# Editing a minibinder against a bacterial reactive intermediate/imine deaminase

The target deaminase: MMKLINDPKSPAAIGPYSHAVTVGNLLFTSGQIPINPETSSIVEDEIRVQTEQVINNLASILQSQDLSLNNIIKTTVFLKDIKEFADFNSVYETRFGSHKPARSTIEVASLPLNSRVEIEAVAEIPNLQE

The starting minibinder, 92 residues long: QDLLADLENLPNLKKQIKRYEQGPLFDEFLAAAKRDERLSRILKARVVFAYARKNPDKLTDEDFDLLERQRERYAKTKNGPEVDDILARRRQ

A model of the two together, with the target as the first chain:
Amino acid sequence: MMKLINDPKSPAAIGPYSHAVTVGNLLFTSGQIPINPETSSIVEDEIRVQTEQVINNLASILQSQDLSLNNIIKTTVFLKDIKEFADFNSVYETRFGSHKPARSTIEVASLPLNSRVEIEAVAEIPNLQE
Amino acid sequence: QDLLADLENLPNLKKQIKRYEQGPLFDEFLAAAKRDERLSRILKARVVFAYARKNPDKLTDEDFDLLERQRERYAKTKNGPEVDDILARRRQ
């Protein structure tokens, strides 16, 4: 059974999408951009600051479903400028720690609201079945 | 002491529960699991459930909250009735 998820602590989903969808033991997030949920605005125009906010937004969606970043199995990273990869990756590595999901990182022509980074994730929901 | 080693790995979590449930450190194991920001609330509730089966009168309000938050998930499992029984013993 598919379930639609909207986290009230994440930036509002304006448009025909949900923050996440679950099916079976998988959770798929929408792509997160660096909007601060308190201000509804894109944070400072700098890749490290924006990467922190994107990961915070992912973490919030996951927390709404009783998950953490450690439940992520795949990330897809969209960068406006691939030359910023090292700075992006420094923040990403700090936030994920020893957890290493599968990852794709690509450069794109543009991102919503002139963001520098967008990330979507797939997470695994632990099974309580004994 | 590595109380928190990779508890999100479900086979490892089961091993650690079995290791600690028979010994004097089960209270400490539960406390450590609850503080672990890397452990999902879903699996924190699984530790609480295992603890409650051995220590039915020692659950705190936080423990009940963790377990109750997962009631819908547990209802889909064979342990649903037992979780409901534990929750019904809560004092308010």
């Amino acid at each position: 059974m598919m379930k639609l998820i909207n986290d009230p602590k994440s930036p509002a989903a304006i448009g025909p999408y949900s923050h996440a969808v679950t099916v079976g033991n998988l959770l798929f997030t929408s792509g997160q951009i660096p909007i601060n949920p308190e201000t509804s605005s894109i944070v400072e125009d700098e890749i490290r600051v924006q990467t922190e906010q994107v990961i915070n937004n992912l973490a919030s969606i996951l927390q709404s479903q009783d998950l953490s970043l450690n439940n992520i199995i795949k990330t897809t990273v969209f960068l406006k400028d691939i030359k910023e990869f090292a700075d992006f990756n420094s923040v990403y590595e700090t936030r994920f720690g020893s957890h290493k999901p599968a990852r794709s990182t690509i450069e794109v022509a543009s991102l919503p609201l002139n963001s520098r980074v967008e990330i979507e994730a797939v997470a695994e929901i632990p099974n309580l079945q004994e | 002491q590595d109380l928190l080693a990779d508890l999100e790995n479900l086979p490892n979590l089961k091993k650690q529960i079995k290791r600690y449930e028979q010994g004097p450190l089960f209270d400490e194991f539960l406390a450590a699991a609850k503080r672990d920001e890397r452990l999902s609330r879903i699996l924190k509730a699984r530790v609480v459930f295992a603890y409650a089966r051995k220590n039915p009168d020692k659950l705190t309000d936080e423990d009940f909250d963790l377990l109750e938050r997962q009631r819908e998930r547990y209802a889909k499992t064979k342990n649903g009735p037992e979780v409901d029984d534990i929750l019904a013993r809560r004092r308010q």

The site spans target residues Q65 to N71, T94 to S98, and the tail from I125 to E130. At the start, binder R41, R69 and Q70 surround the target's acidic D66, while binder helices 4 and 5 rest against the tail.

All structures and binding outcomes here are computed predictions, untested by experiment. Each variant makes one edit to the reference, meaning the best binder so far.

## The binder's edges and loops

Q: Binder K76, in helix 5, only grazes target Q129. Which is predicted to bind more tightly, the K76H variant or the reference?

A: Neither; they look equivalent, and K76 stays. Histidine makes the same glancing contact, which suggests that little rests on this side chain.

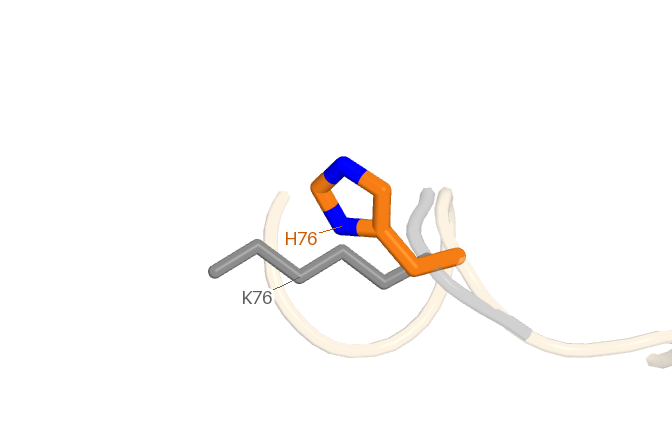
K76H, with the old side chain gray and the new one orange; target residues, blue in close-ups, are too distant to appear here. Each close-up shows one of several predicted models, with close polar atoms joined by dashes; the text counts only contacts that most of the models share.

Q: Binder S40, in a loop, lightly brushes target D66, L67, N71 and P126. Is S40N likely to gain or lose affinity?

A: It is predicted to lose a great deal, so serine stays. The variant has no reliable bound arrangement from which to read contacts. Possibly asparagine is too large for a spot hemmed in by the target.

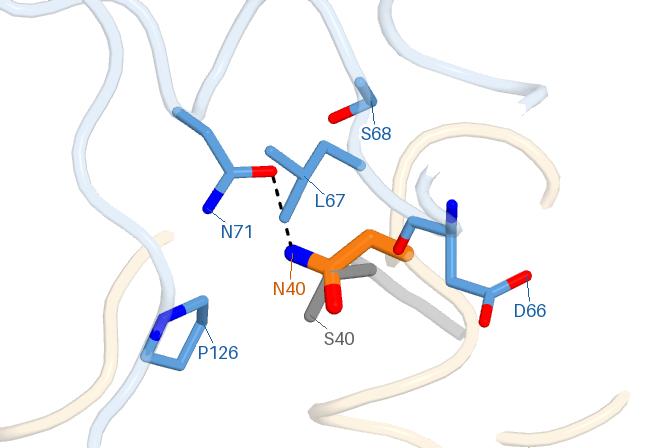
S40N with target D66, L67, S68, N71 and P126.

Q: Binder loop residue T77 rests against target L128 and Q129. How does T77L change binding?

A: It leaves predicted binding as is and is not adopted. Leucine meets the same residues, and its extra nonpolar surface apparently adds little.

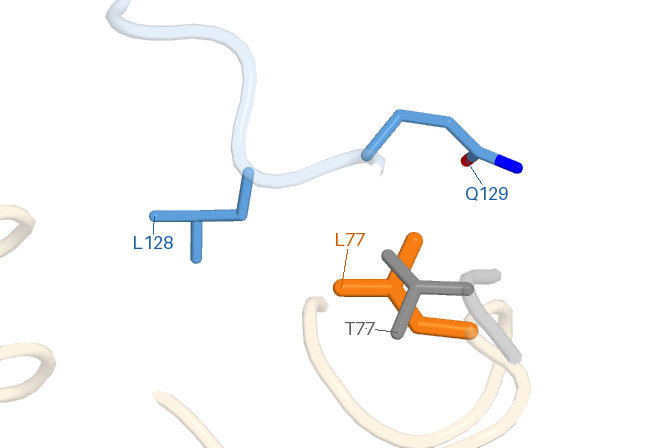
T77L with target L128 and Q129.

Q: Binder loop residue D36 has no lasting contact with the target. Does the D36Y variant or the reference bind more tightly?

A: The variant is predicted to, and it becomes the reference. Y36 hydrogen-bonds to target N70. Binder L10 also settles against N70, and binder R38 gains hydrogen bonds to the backbone of target R95 and F96. Tyrosine's longer reach may help seat the whole loop.

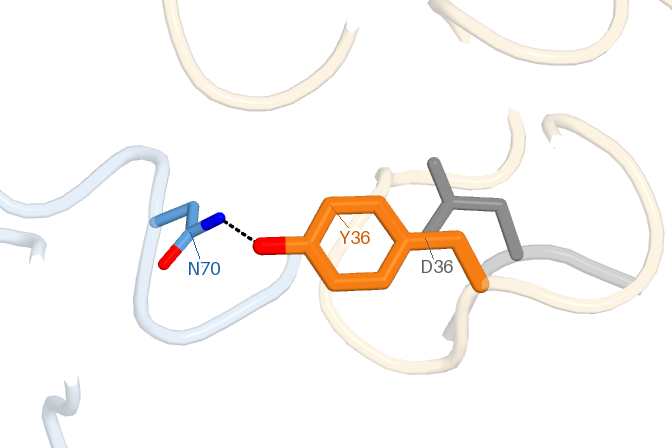
D36Y with target N70.

## Around target D66, and farther out

Q: Binder R41, in helix 4, lies against target D66, forming a salt bridge and a backbone-to-backbone hydrogen bond with it. It also hydrogen-bonds to the backbone of target Q63. Should R41L gain or lose affinity?

A: Likely neither; predicted affinity holds, and R41 stays. Leucine gives up the salt bridge and the Q63 bond but preserves the packing and backbone bond at D66, which may be the contacts that matter.

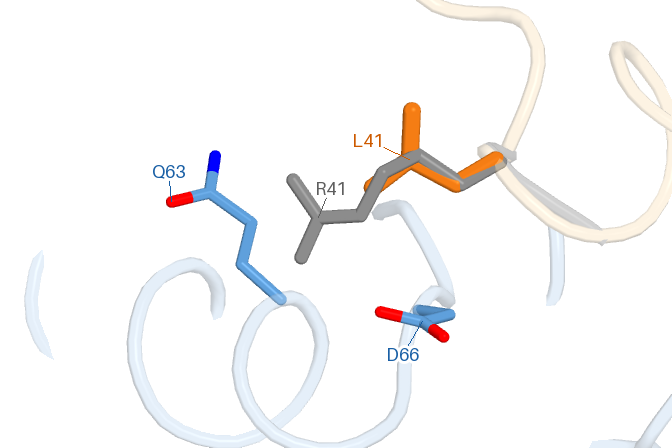
R41L with target Q63 and D66.

Q: Binder K58 sits in a loop without consistently touching the target. What does K58R do to binding?

A: Modelled binding is unchanged, so lysine remains. Arginine finds no steady partner either, probably explaining the tie.

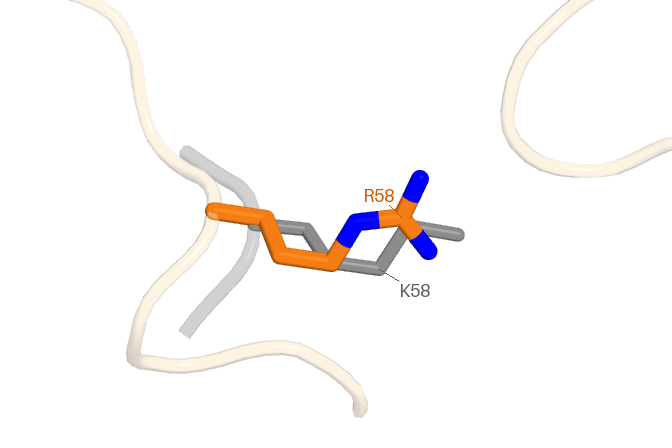
K58R, with no target residue near enough to show.

## Facing target N70 and its neighbors

Q: In the current reference, binder E8 of helix 1 just skims target S98. Which binds more tightly, E8H or the reference?

A: The prediction favors the reference, which stands. H8 packs against target S98 and hydrogen-bonds to it, but binder Y36 loses its bond to target N70. The new contact may come at the expense of a more useful one.

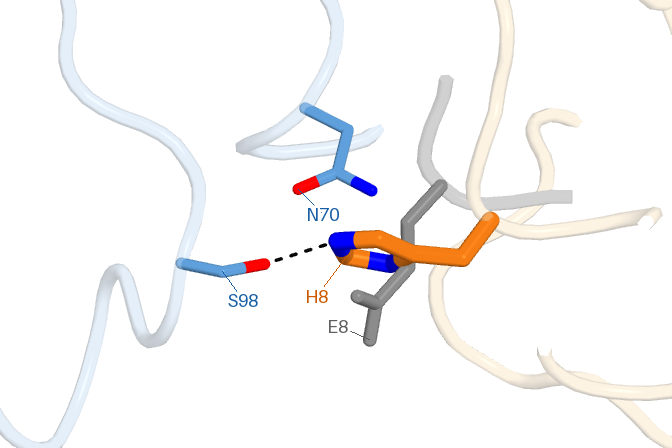
E8H with target N70 and S98.

Q: Binder loop residue R38 hydrogen-bonds through its backbone to target S68 and N70, leans on N70, and bonds to the backbone of target T94, R95 and F96. Is R38Q likely to gain or lose affinity?

A: Neither is expected, and arginine is retained. Glutamine keeps only the backbone bonds to S68 and N70, suggesting that arginine's other contacts are dispensable.

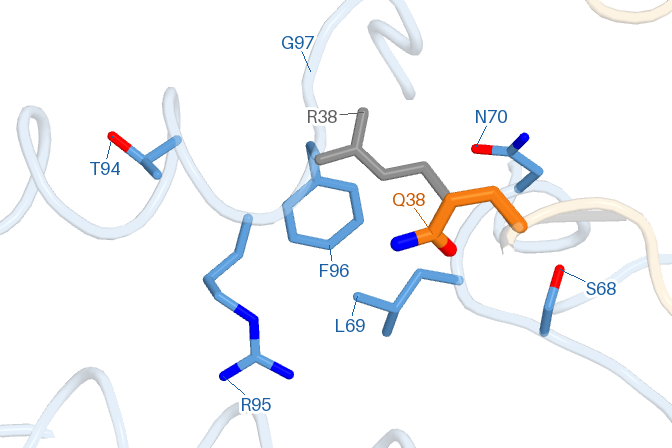
R38Q with target S68 to N70 and T94 to G97.

Q: R38D replaces that same arginine, with those same contacts, by a negative side chain. How does binding change?

A: Predicted binding holds, and the reference is unchanged. Aspartate also preserves the backbone bonds to target S68 and N70, so backbone placement seems more important here than charge.

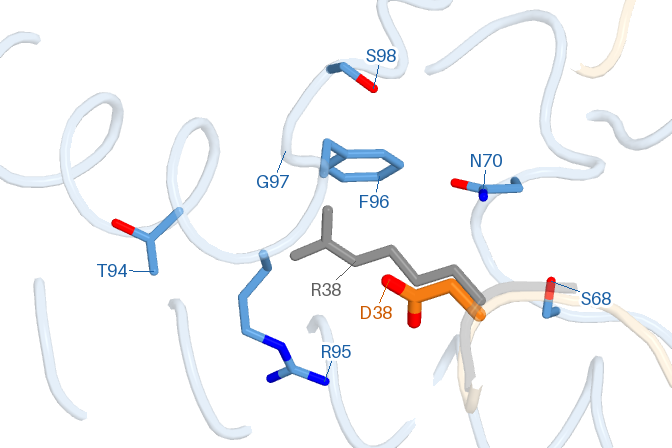
R38D with target S68, N70 and T94 to S98.

Q: Next door in the loop, binder E37 faintly touches target S68. Is E37D or the reference the tighter binder?

A: They look equivalent in the prediction, and E37 stays. The shorter aspartate has no steady target contact, but there was probably little to lose.

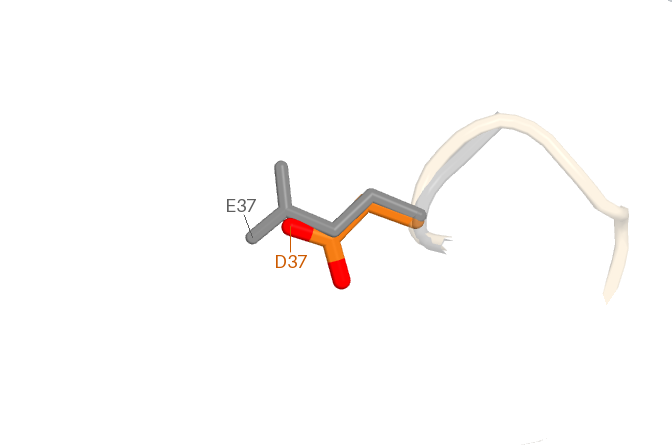
E37D, with no target residue close enough to appear.

## Binder helix 4

Q: Binder L43, in helix 4, packs against target P126. Is L43D likely to gain or lose affinity?

A: It is predicted to gain, and L43D joins D36Y in the reference. D43 still touches P126 and adds a hydrogen bond to target N71. Binder S40 now bonds to N71 too, while binder R46 and Q70 gain packing against target P126 and D66, respectively. Aspartate can accept a hydrogen bond from an asparagine amide, as leucine's side chain cannot, which plausibly suits this partly polar spot.

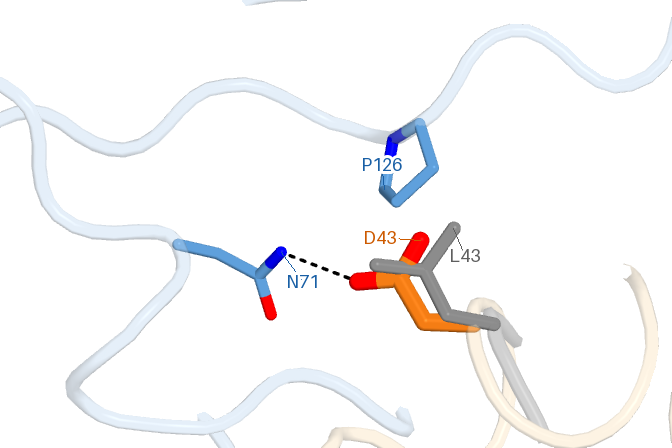
L43D with target N71 and P126.

Q: With D43 in place, binder R41 still has its bond to target Q63 and its salt bridge, packing and backbone bond with target D66. How does R41L change binding now?

A: It boosts predicted binding and is carried forward. Leucine again keeps just the packing and backbone bond at D66, so its contacts do not explain why the earlier tie becomes a gain. The two backgrounds differ only by L43D, suggesting that an edit's value can depend on its neighbors.

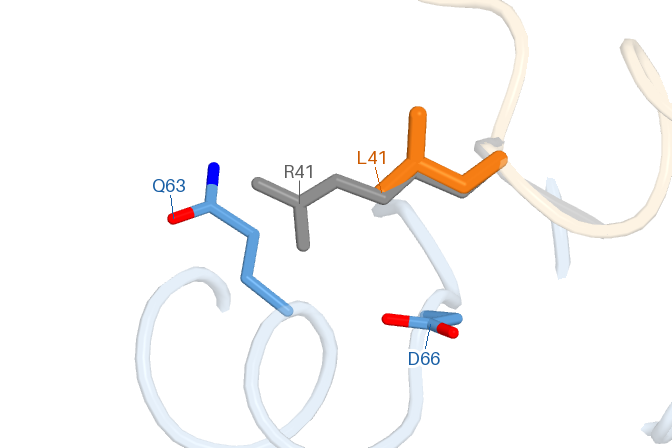
R41L with target Q63 and D66.

## Across the site, from target E130 to D66

Q: Binder K14, in helix 2, lies against target E130. Which binds more tightly, K14Q or the reference?

A: Neither is predicted to have the edge, so K14 remains. Glutamine also packs against E130, implying that the positive charge contributes little.

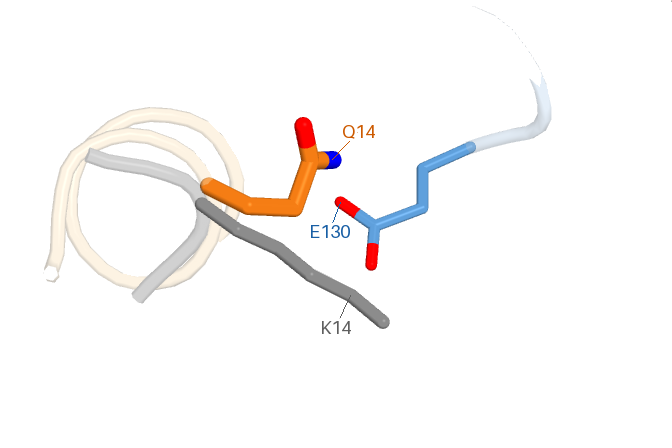
K14Q with target E130.

Q: Binder R38 still bonds through its backbone to target S68 and N70, and reaches the backbone of target T94, R95 and F96. Should R38I gain or lose affinity?

A: It is expected to lose, and arginine stays. Isoleucine packs against N70 and keeps the S68 bond but loses the others, while binder K78 gains a backbone bond to target Q129. Glutamine and aspartate, tolerated in an earlier reference, both kept the N70 bond. Isoleucine branches close to the backbone and may disturb it.

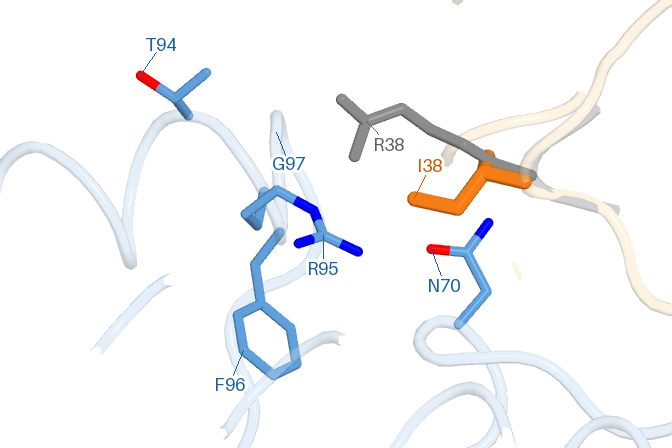
R38I with target N70 and T94 to G97.

Q: Binder D43 hydrogen-bonds to target N71 and rests on target P126. What does D43N do to binding?

A: It erodes predicted binding and is set aside. Asparagine keeps the P126 contact but loses the N71 bond. Binder R46 also stops packing against P126, although binder K78 gains a backbone bond to target Q129. Since aspartate and asparagine are similar in size, the carboxylate's charge or hydrogen-bond acceptance probably makes the difference.

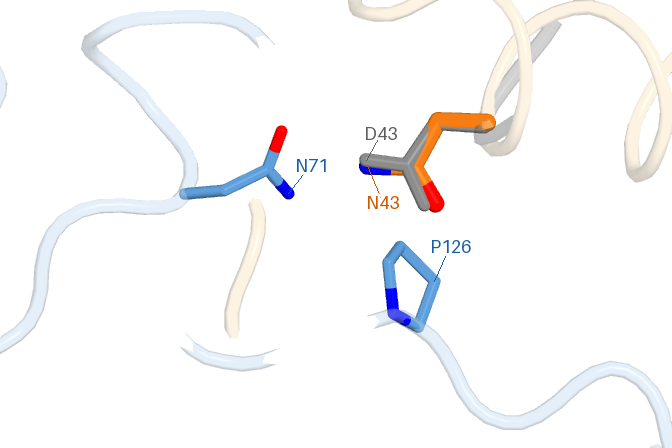
D43N with target N71 and P126.

Q: Binder R69, in helix 5, packs against target D66 and forms a salt bridge with it. Does R69F or the reference bind more tightly?

A: The reference does, by prediction, and it stands. Phenylalanine makes no lasting target contact, and a new backbone bond from binder K78 to target Q129 does not compensate. The likely cost is removing a positive partner from D66.

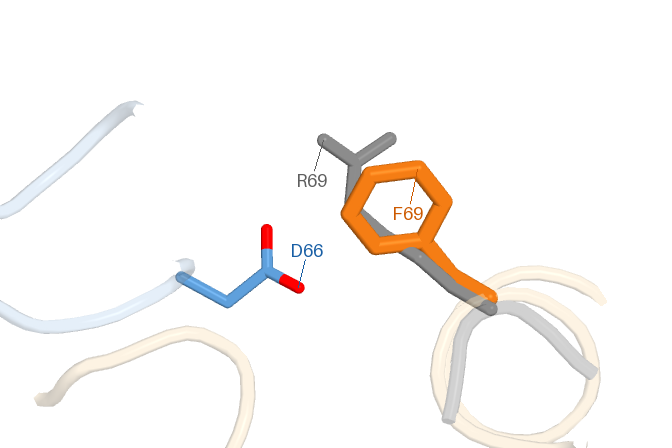
R69F with target D66.

## The whole interface

The best design carries D36Y, L43D and R41L. It is predicted to bind far better than the start, with a confidently modelled interface.

Its sequence: QDLLADLENLPNLKKQIKRYEQGPLFDEFLAAAKRYERLSLIDKARVVFAYARKNPDKLTDEDFDLLERQRERYAKTKNGPEVDDILARRRQ

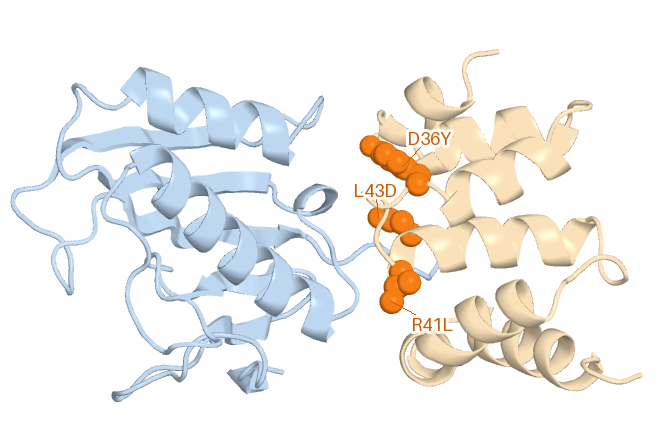
The final complex, with the target pale blue, the binder pale orange and the side chains changed from the start as orange spheres.

The predictions favor a binder that surrounds target D66. Binder L41 and I42 supply packing and backbone hydrogen bonds, Q70 adds a hydrogen bond, and R69 and R73 form salt bridges. Arginine is preferred to phenylalanine at binder position 69, whereas leucine beats arginine at 41 once D43 is present.

At target N71, they favor aspartate at binder position 43 and the small serine at 40; avoid asparagine at either. Near target S68 and N70, binder position 38 tolerates polar side chains of either charge that preserve its backbone bonds, but isoleucine is disfavored. Tyrosine is preferred to aspartate at binder position 36, although its N70 bond is not among the final design's steady contacts.

Along the target's tail, binder I42, R46, R73, Y74 and T77 cover L128. Of these only T77 is varied, so their preferences remain largely open. Finally, the predictions caution against gaining an outlying contact while losing an established one, as with histidine at binder position 8.